A proline, set in a loop rich in charged side chains, marks this site on the probable cat1 operon transcriptional activator of Acinetobacter lwoffii. The binder is a 67-residue minibinder that faces the site mainly with four strands.

Target sequence: MDLRQFRYFVAVARERNFTRAARQLNIAQPPLSRQIQLLEEEVGVPLLIRNSRPVQLTDAGRLFFEQAIQVLGRVEQMQAATRRVGLHQRSVLSIGFVASTLYGVLPTLMRKLRQHAPELDIQMVELMSVQQIQAINEGRIDIGFGRVHHSDPNVSSIVLHEERLAVALPMESPMARESTPLPVHQLAGEKLIVYPKEPRPGFADQVLNILDRHDVQPGQVMEVREIQTALGLVAAEFGVCVIPASARQMRHDVHYRLIDGDRATSPVIVSHRANDSSKYISLTKQLIREMYAEHPAWLDTHN

Starting binder: MLELIDEIVSRHDLDKIKEGEYVELEEFEEDGNEYIVVANRMDGKFWVSLHVRDEEGNLQYFRKTYN

The predicted pose of the binder on its target:
């Protein structure tokens, strides 16, 4: 069993079609099908349901697909790391993040990392929370900062804190006449803008679930792709938008109020490969602990 | 639409969802509408939502709680 067979199987599983997978791989279909058959023979069980249209995975095939992606990702990591050593290049730490974490933990962390490890090349990759889990497994990022928990046995995740939510309001809204926390039930019937539209689950689902747990039914719900679009539409008076409290500085032409309600919060979650013993992961985790012990202003949202 | 949520939930093992976790159960299209079903576990309960987008982009939101 070899890496070519893994790549072939992964391509067929993604395309759900042998002809499209062969085209993607720049090979003919007969050798593709033969290599997958040989893989199945060596594993000892079928991985595909070949008579299905579209092509479907067996239960064993789904497990193999998930494991094959991880193996291929680690091979790419090994090749990149070997090349960096051979070329005498800098060590790299790739950090995945959702945009709202740039208003909290990340800027300070990145400054401290640069101070403590000036040789380190920090690469930032904007990824939605669920995309970070796949990116960790594939080796595209080393550590991720997200908000939506999605379990993976090969990924270690820690909730750093629960961040209060705020509502962004048009300046002319009656609710914008006050700056005190807004009782969550006052969002009942409001035109609600949520983000991201995709991928799901995402921050939009957290917001809607919080309203649901408080028996709050919004009015019309509008989905947009990202927080900047949502806040622009609030400024244009299309509705209101729930955001993490740390993001309250993104626009000056909207009004912000913290939301008052039981666990009306969104976590900040750090994730990395479960068995990653890199000194840079250890340093990052140490710096995070030190930063939180200092009680930074973006952490304290009780006012 | 609550009966559709029941049908979809019946073919998934909600007990695999960990506390605080959000999981997409299903996503499909039917008669020009997009359907997305998301589940969350909180306080030992399962909060399931069905999101229905029509061809015009209007969103309807349905929910049901399970123990």
């Amino acid at each position: 069993m070899d890496l070519r067979q893994f790549r072939y199987f992964v391509a067929v599983a993604r395309e759900r079609n042998f002809t499209r997978a062969a085209r993607q791989l720049n090979i003919a279909q007969p050798p593709l099908s033969r290599q997958i058959q040989l893989l199945e023979e060596e594993v000892g069980v079928p991985l595909l349901i070949r008579n299905s249209r579209p092509v479907q995975l067996t239960d064993a095939g789904r497990l193999f697909f998930e494991q094959a992606i991880q193996v291929l990702g680690r091979v790419e990591q090994m090749q990149a790391a070997t090349r960096r050593v051979g070329l005498h290049q800098r060590s790299v730490l790739s950090i995945g993040f959702v945009a709202s974490t740039l208003y909290g933990v990340l800027p300070t962390l990145m400054r401290k990392l640069r101070q403590h490890a000036p040789e380190l090349d920090i690469q930032m990759v904007e990824l939605m929370s669920v995309q970070q889990i796949q990116a960790i497994n594939e080796g595209r990022i080393d550590i991720g900062f997200g908000r939506v928990h999605h379990s993976d046995p090969n990924v270690s995740s820690i909730v750093l804190h629960e961040e209060r939510l705020a509502v962004a309001l048009p300046m002319e809204s009656p609710m914008a006449r006050e700056s005190t926390p807004l009782p969550v039930h006052q969002l009942a019937g409001e035109k609600l803008i949520v983000y991201p539209k995709e991928p799901r689950p995402g921050f939009a689902d957290q917001v809607l679930n919080i309203l649901d747990r408080h028996d709050v039914q919004p009015g019309q719900v509008m989905e947009v792709r990202e927080i900047q679009t949502a806040l622009g539409l609030v400024a244009a008076e299309f509705g209101v938008c729930v955001i993490p409290a740390s993001a309250r500085q993104m626009r000056h032409d909207v009004h912000y109020r913290l939301i008052d309600g039981d666990r009306a919060t969104s976590p900040v979650i750090v994730s990395h490969r479960a068995n990653d013993s890199s000194k840079y992961i250890s340093l990052t985790k140490q710096l995070i602990r030190e930063m939180y012990a200092e009680h930074p202003a973006w952490l304290d949202t009780h006012n | 639409m609550l009966e559709l949520i029941d049908e979809i939930v019946s073919r998934h093992d909600l007990d695999k969802i960990k506390e605080g976790e959000y999981v997409e159960l299903e996503e499909f299209e039917e008669d020009g509408n997009e359907y997305i079903v998301v589940a969350n576990r909180m306080d030992g309960k399962f909060w399931v939502s069905l999101h229905v987008r029509d061809e015009e982009g209007n969103l309807q939101y349905f929910r049901k709680t399970y123990n």

Every structure and binding change described here is a computer prediction, not an experimental observation. Each mutant is made from the template, the best design so far, which at first is the starting binder. Residues numbered up to 67 belong to the binder; higher numbers, including that proline, P201, belong to the target.

## Mutant 1

What does E21Y+Y61L do? Binder E21 lies against target H149, H150 and S151, hydrogen-bonding to S151, while Y61 rests on L208.

Prediction: The pair is computed to be strongly unfavorable, and no reliable binding pose emerges. Losing the glutamate's hydrogen bonds or the ring against L208 could be responsible.

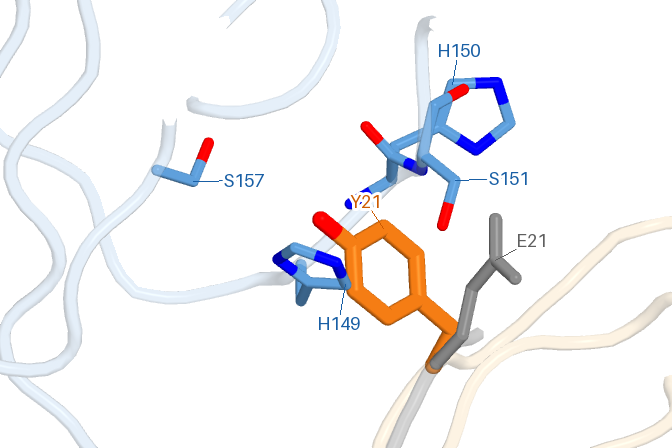
E21Y is overlaid on the template's pose near target H149, H150 and S151, with the old side chain gray, the new one orange and target residues blue. Only one of the repeated predictions is pictured each time, with dashes for its possible hydrogen bonds; the text follows the consensus of the predictions, so the two can differ.

## Mutant 2

How does Y22L+V38A fare? Y22, on the first strand, touches target V148, P201, D205, Q206 and N209, hydrogen-bonds to N209 and pairs its backbone with that of H149. V38 meets D205.

Prediction: This mutant is computed to be highly unfavorable and cannot be placed with confidence. Both side chains shrink, which may leave a gap around D205.

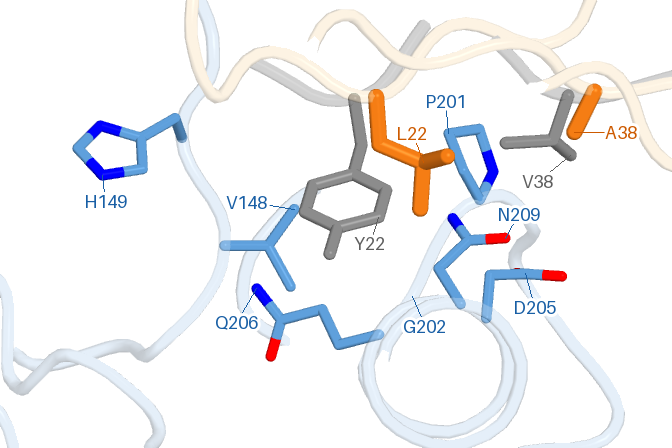
Y22L+V38A is shown with target V148, P201, D205, Q206 and N209.

## Mutant 3

What follows from N58E+R63N, both on the fourth strand? N58 only grazes target Q220, whereas R63 lies against D212 and forms a salt bridge with it.

Prediction: The change is computed to be very unfavorable, leaving the pose uncertain. Asparagine is short and neutral, so the missing salt bridge is a plausible cause, though the added glutamate may contribute.

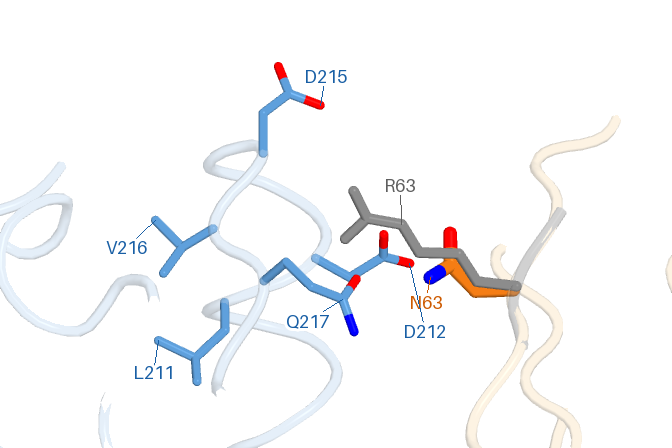
R63N is overlaid on the template's pose near target D212 and V216.

## Mutant 4

What happens with Y22L+R63L? Leucines replace the tyrosine beside target P201 and N209 and the arginine paired with D212.

Prediction: Together they are computed to be strongly unfavorable, with no dependable pose. A leucine side chain offers neither a hydrogen bond nor a charge, so two separate attachments probably suffer.

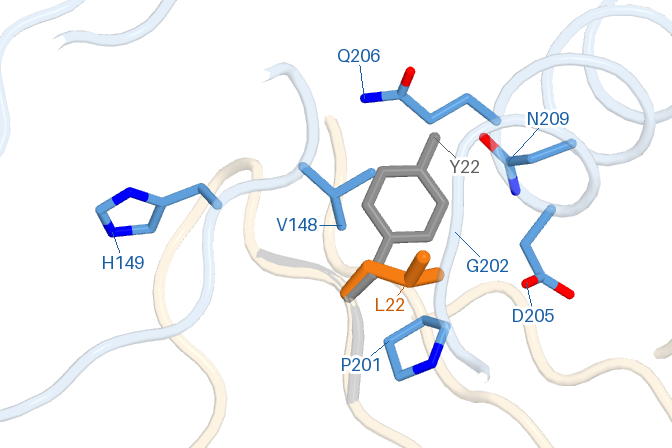
Y22L is overlaid on the template's pose among target V148, P201, D205 and N209.

## Mutant 5

How does Y22V+Y61K compare with the template? One tyrosine reaches from target V148 to N209, and the other covers L208.

Prediction: It is computed to be far less favorable, and its placement is unresolved. Valine is probably too short to span the surface under Y22, although the lysine's effect cannot be separated out.

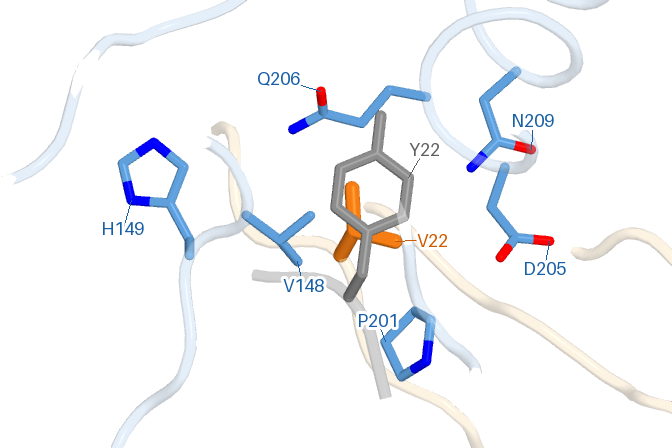
Y22V appears with target V148, P201, D205 and N209.

## Mutant 6

What comes of W47N+Y61M? W47, on the third strand, leans on the target's helical residues D212 and R213, and Y61 on nearby L208.

Prediction: The result is computed to be highly unfavorable, without a trustworthy pose. Removing two broad aromatic rings may leave too little surface against this helix.

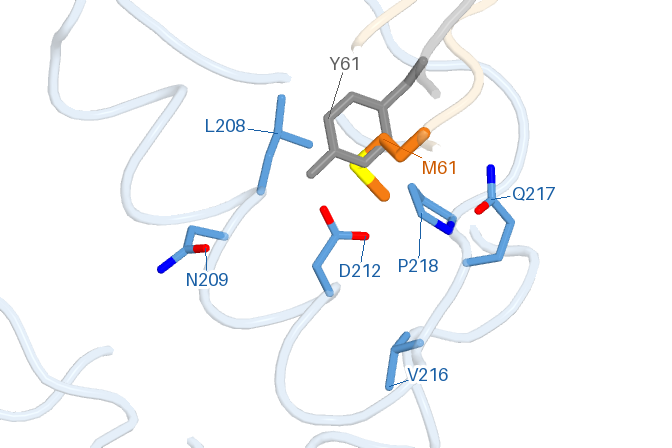
Y61M appears with target L208, N209 and D212.

## Mutant 7

What is the effect of Y22W+R53Y? Y22 sits among target V148, P201 and N209. R53 forms a salt bridge with E223 and hydrogen-bonds to the K197 backbone, close to the positive charges of K197 and R200.

Prediction: The pair is computed to be strongly unfavorable, and the binder adopts a different pose. W22 touches R200, P201 and D205, while Y53 hydrogen-bonds to E223. Tryptophan may not fit the tyrosine's place, and the lost salt bridge may add to the cost.

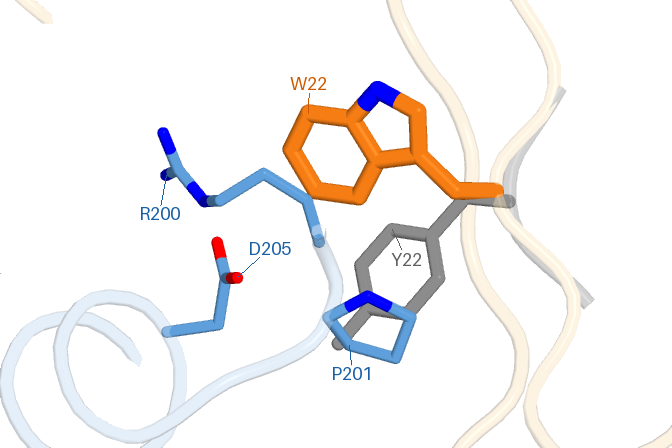
Y22W is shown near target R200, P201 and D205, with the template overlaid on the mutant's pose.

## Mutant 8

Where does G20I+E21R lead? On the first strand, G20 brushes target H149, and E21 hydrogen-bonds to S151.

Prediction: This combination is computed to be very unfavorable and yields no convincing pose. Isoleucine could crowd the target loop, and arginine cannot accept hydrogen bonds as glutamate does.

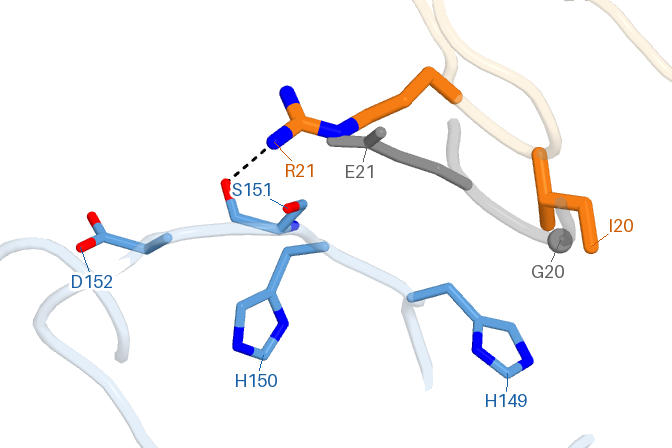
G20I+E21R is shown beside target H149, H150, S151 and D152.

## Mutant 9

What about R53K+R63S? These arginines form salt bridges with target E223 and D212, respectively.

Prediction: Replacing both is computed to be heavily unfavorable, with the pose left in doubt. Serine cannot form a salt bridge, and lysine, though positive, may not reproduce arginine's reach and hydrogen bonding.

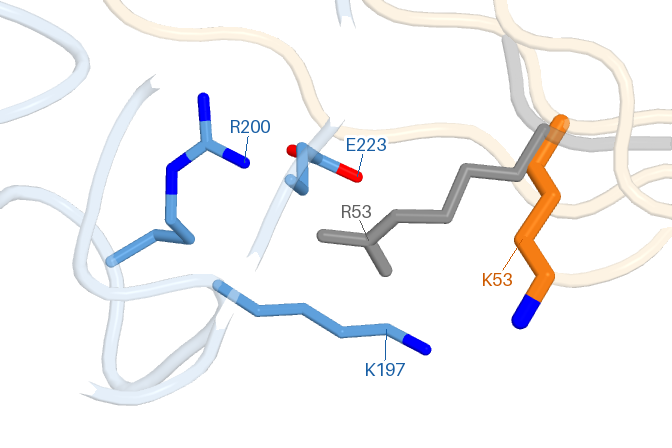
R53K is overlaid on the template's pose near target K197, R200 and E223.

## Mutant 10

What does N40A+M42F do? On the second strand, N40 contacts target N209 and M42 contacts R213.

Prediction: The pair is computed to be strongly favorable and becomes the template. A40 only skims N209, while F42 covers both N209 and R213. The backbone hydrogen bond between Y22 and target H149 is lost. The flat ring probably suits these side chains one helical turn apart, with alanine perhaps making room, but neither mutation is tested alone.

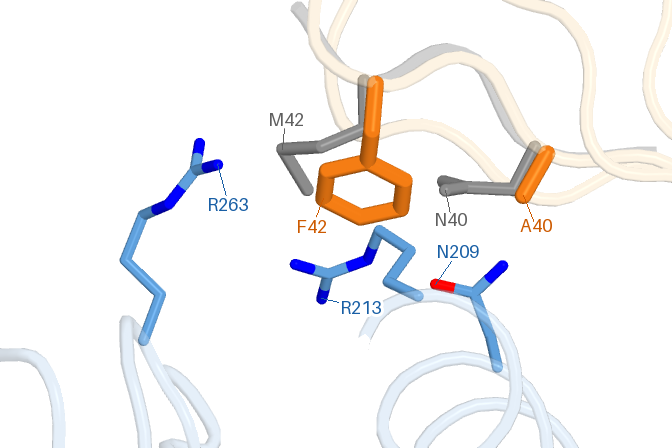
N40A+M42F is shown with target N209, R213 and R263.

## Mutant 11

How does V38I+Y61R fare? V38 touches target D205, and Y61 lies on L208.

Prediction: This mutant is computed to be favorable and takes over as the template. I38 reaches P201 as well as D205, and R61 keeps the L208 contact while adding a salt bridge to D212. Fuller packing, charge pairing or both may explain the gain.

Elsewhere, Y22 regains its backbone bond to H149 and R53 gains a salt bridge to E198. However, binder E34 now sits near the like-charged E198, and hydrogen bonds from H51 to R200 and from R63 to the V216 backbone disappear.

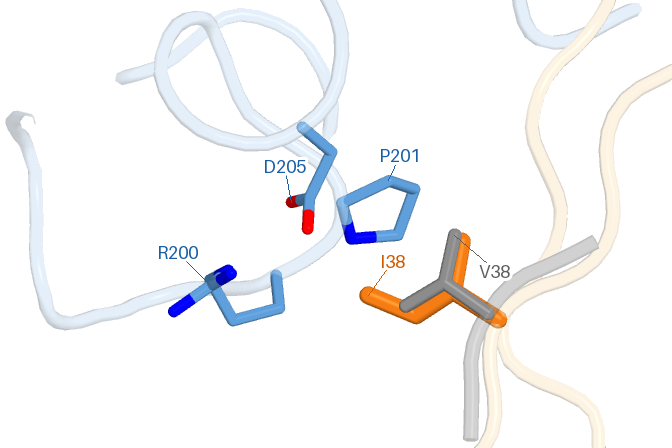
V38I appears with target R200, P201 and D205.

## Mutant 12

What follows from E21L+Y22N? E21 hydrogen-bonds to target S151, and Y22 packs broadly around P201 while bonding to the H149 backbone.

Prediction: The change is computed to be highly unfavorable. L21 still touches H149, H150 and S151 but makes no hydrogen bonds, N22 retains only P201, and I38 loses contact with D205. This patch seems to need polar bonding, a large ring or both.

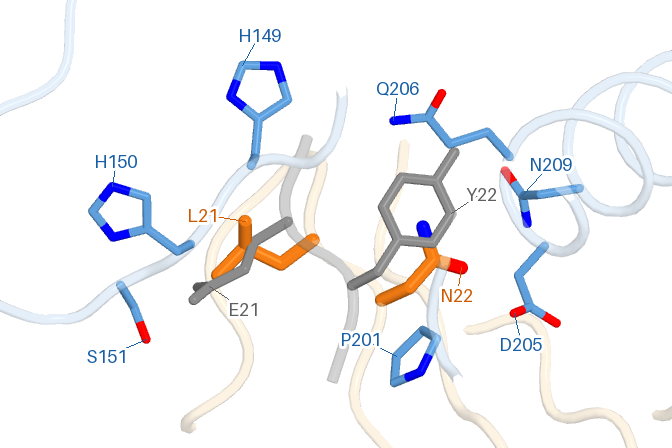
E21L+Y22N is shown with target H149, S151, P201 and D205.

## Mutant 13

What is the effect of E24Q+F42Y? E24 makes only glancing contact with target R200 and P201, while F42 covers N209 and R213.

Prediction: The pair is computed to be roughly neutral, so the template stays. Q24 remains peripheral, and Y42 rests on R213 but no longer on N209. An aromatic ring against R213 may be what matters most here.

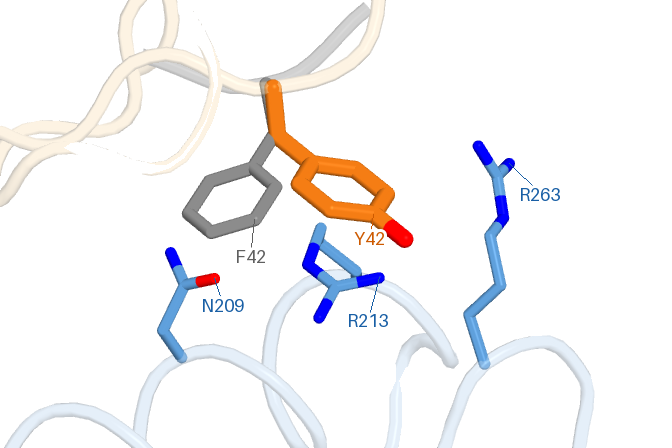
F42Y appears with target N209, R213 and R263.

## Mutant 14

What happens with F42P+D43W? F42 lies over target N209 and R213, and D43, in the adjoining binder loop, forms a salt bridge with R263.

Prediction: These mutations are computed to be strongly unfavorable. P42 scarcely reaches N209, W43 touches R213 and R263 without a salt bridge, and binder R53 comes near the like-charged K197. Tryptophan apparently cannot make up for the lost ring and charge, and proline may also distort the strand.

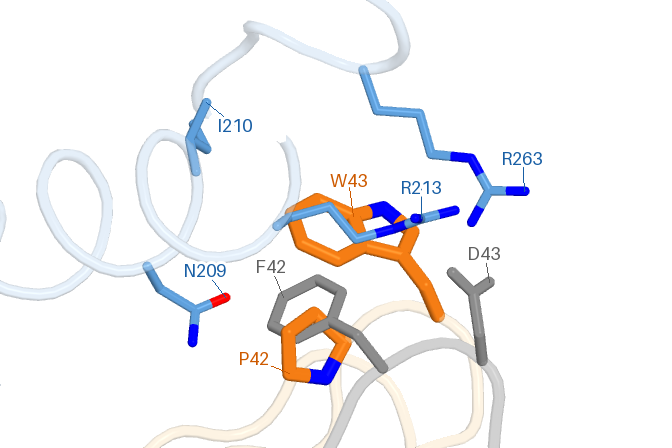
F42P+D43W is shown with target N209, R213 and R263.

## Mutant 15

How does R53Q+R61F compare with the template? R53 pairs with target E198 and E223 and bonds to the K197 backbone. R61 touches L208 and pairs with D212.

Prediction: It is computed to be much less favorable. Q53 merely brushes K197, while F61 contacts L208 and V221. Losing three salt bridges probably outweighs both the added packing and the separation of binder E34 from E198.

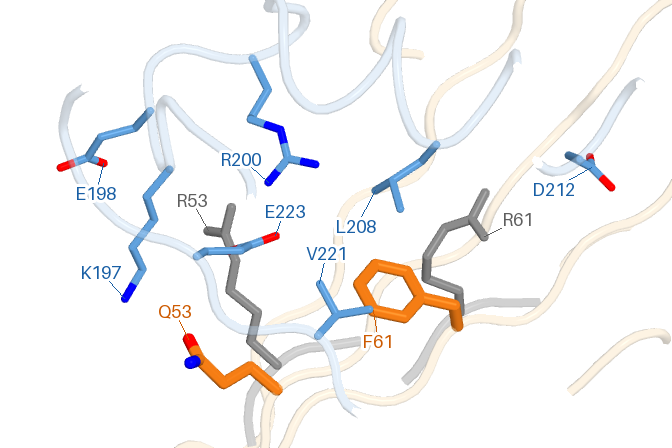
R53Q+R61F is shown with target K197, E198, L208, D212, V221 and E223.

## Mutant 16

What comes of H51Y+R61E? H51 lightly contacts target R200, D205 and L208, and R61 lies along L208, paired with D212.

Prediction: The mutant is computed to be very unfavorable, and no credible pose is found. Glutamate probably repels D212, and the larger tyrosine may crowd the interface.

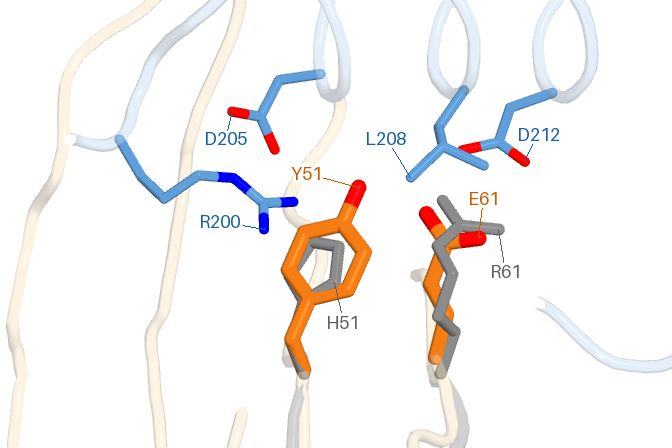
H51Y+R61E is overlaid on the template's pose near target R200, D205, L208 and D212.

## What the predictions favor

The best design is mutant 11, which carries V38I+N40A+M42F+Y61R. It is computed to be far more favorable than the starting binder, and its interface is modelled with confidence.

Final binder: MLELIDEIVSRHDLDKIKEGEYVELEEFEEDGNEYIVIAARFDGKFWVSLHVRDEEGNLQRFRKTYN

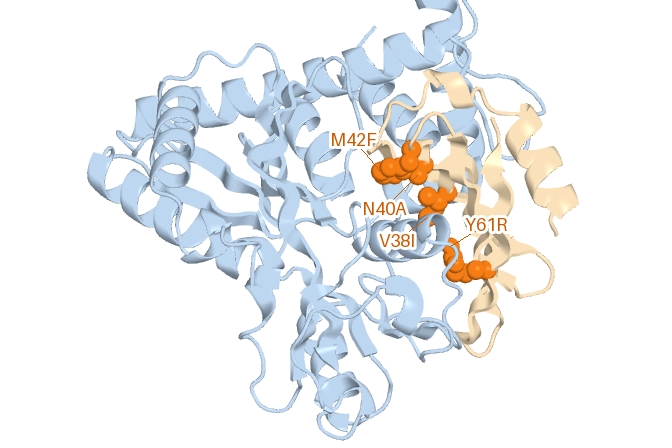
The whole final complex shows the target in pale blue and the binder in pale orange, with side chains that differ from the start as orange spheres.

Because the mutations come in pairs, each position's role is an inference. Along the target's H149 to S151 loop and around P201, the predictions favor a hydrogen-bond acceptor such as glutamate at binder position 21, tyrosine at 22 and a branched hydrophobic residue such as isoleucine at 38. Against the helix bearing N209 and R213, they favor phenylalanine or tyrosine at 42, alongside alanine at 40 and tryptophan at 47.

They also favor complementary charges: binder R53 with target E198 and E223, R61 and R63 with D212, and D43 with R263. The changes to avoid, by these predictions, are exchanging Y22 for a smaller residue or tryptophan, removing the hydrogen bonds of E21, stripping the rings from 42 or 47, and neutralizing or reversing the charges that form salt bridges.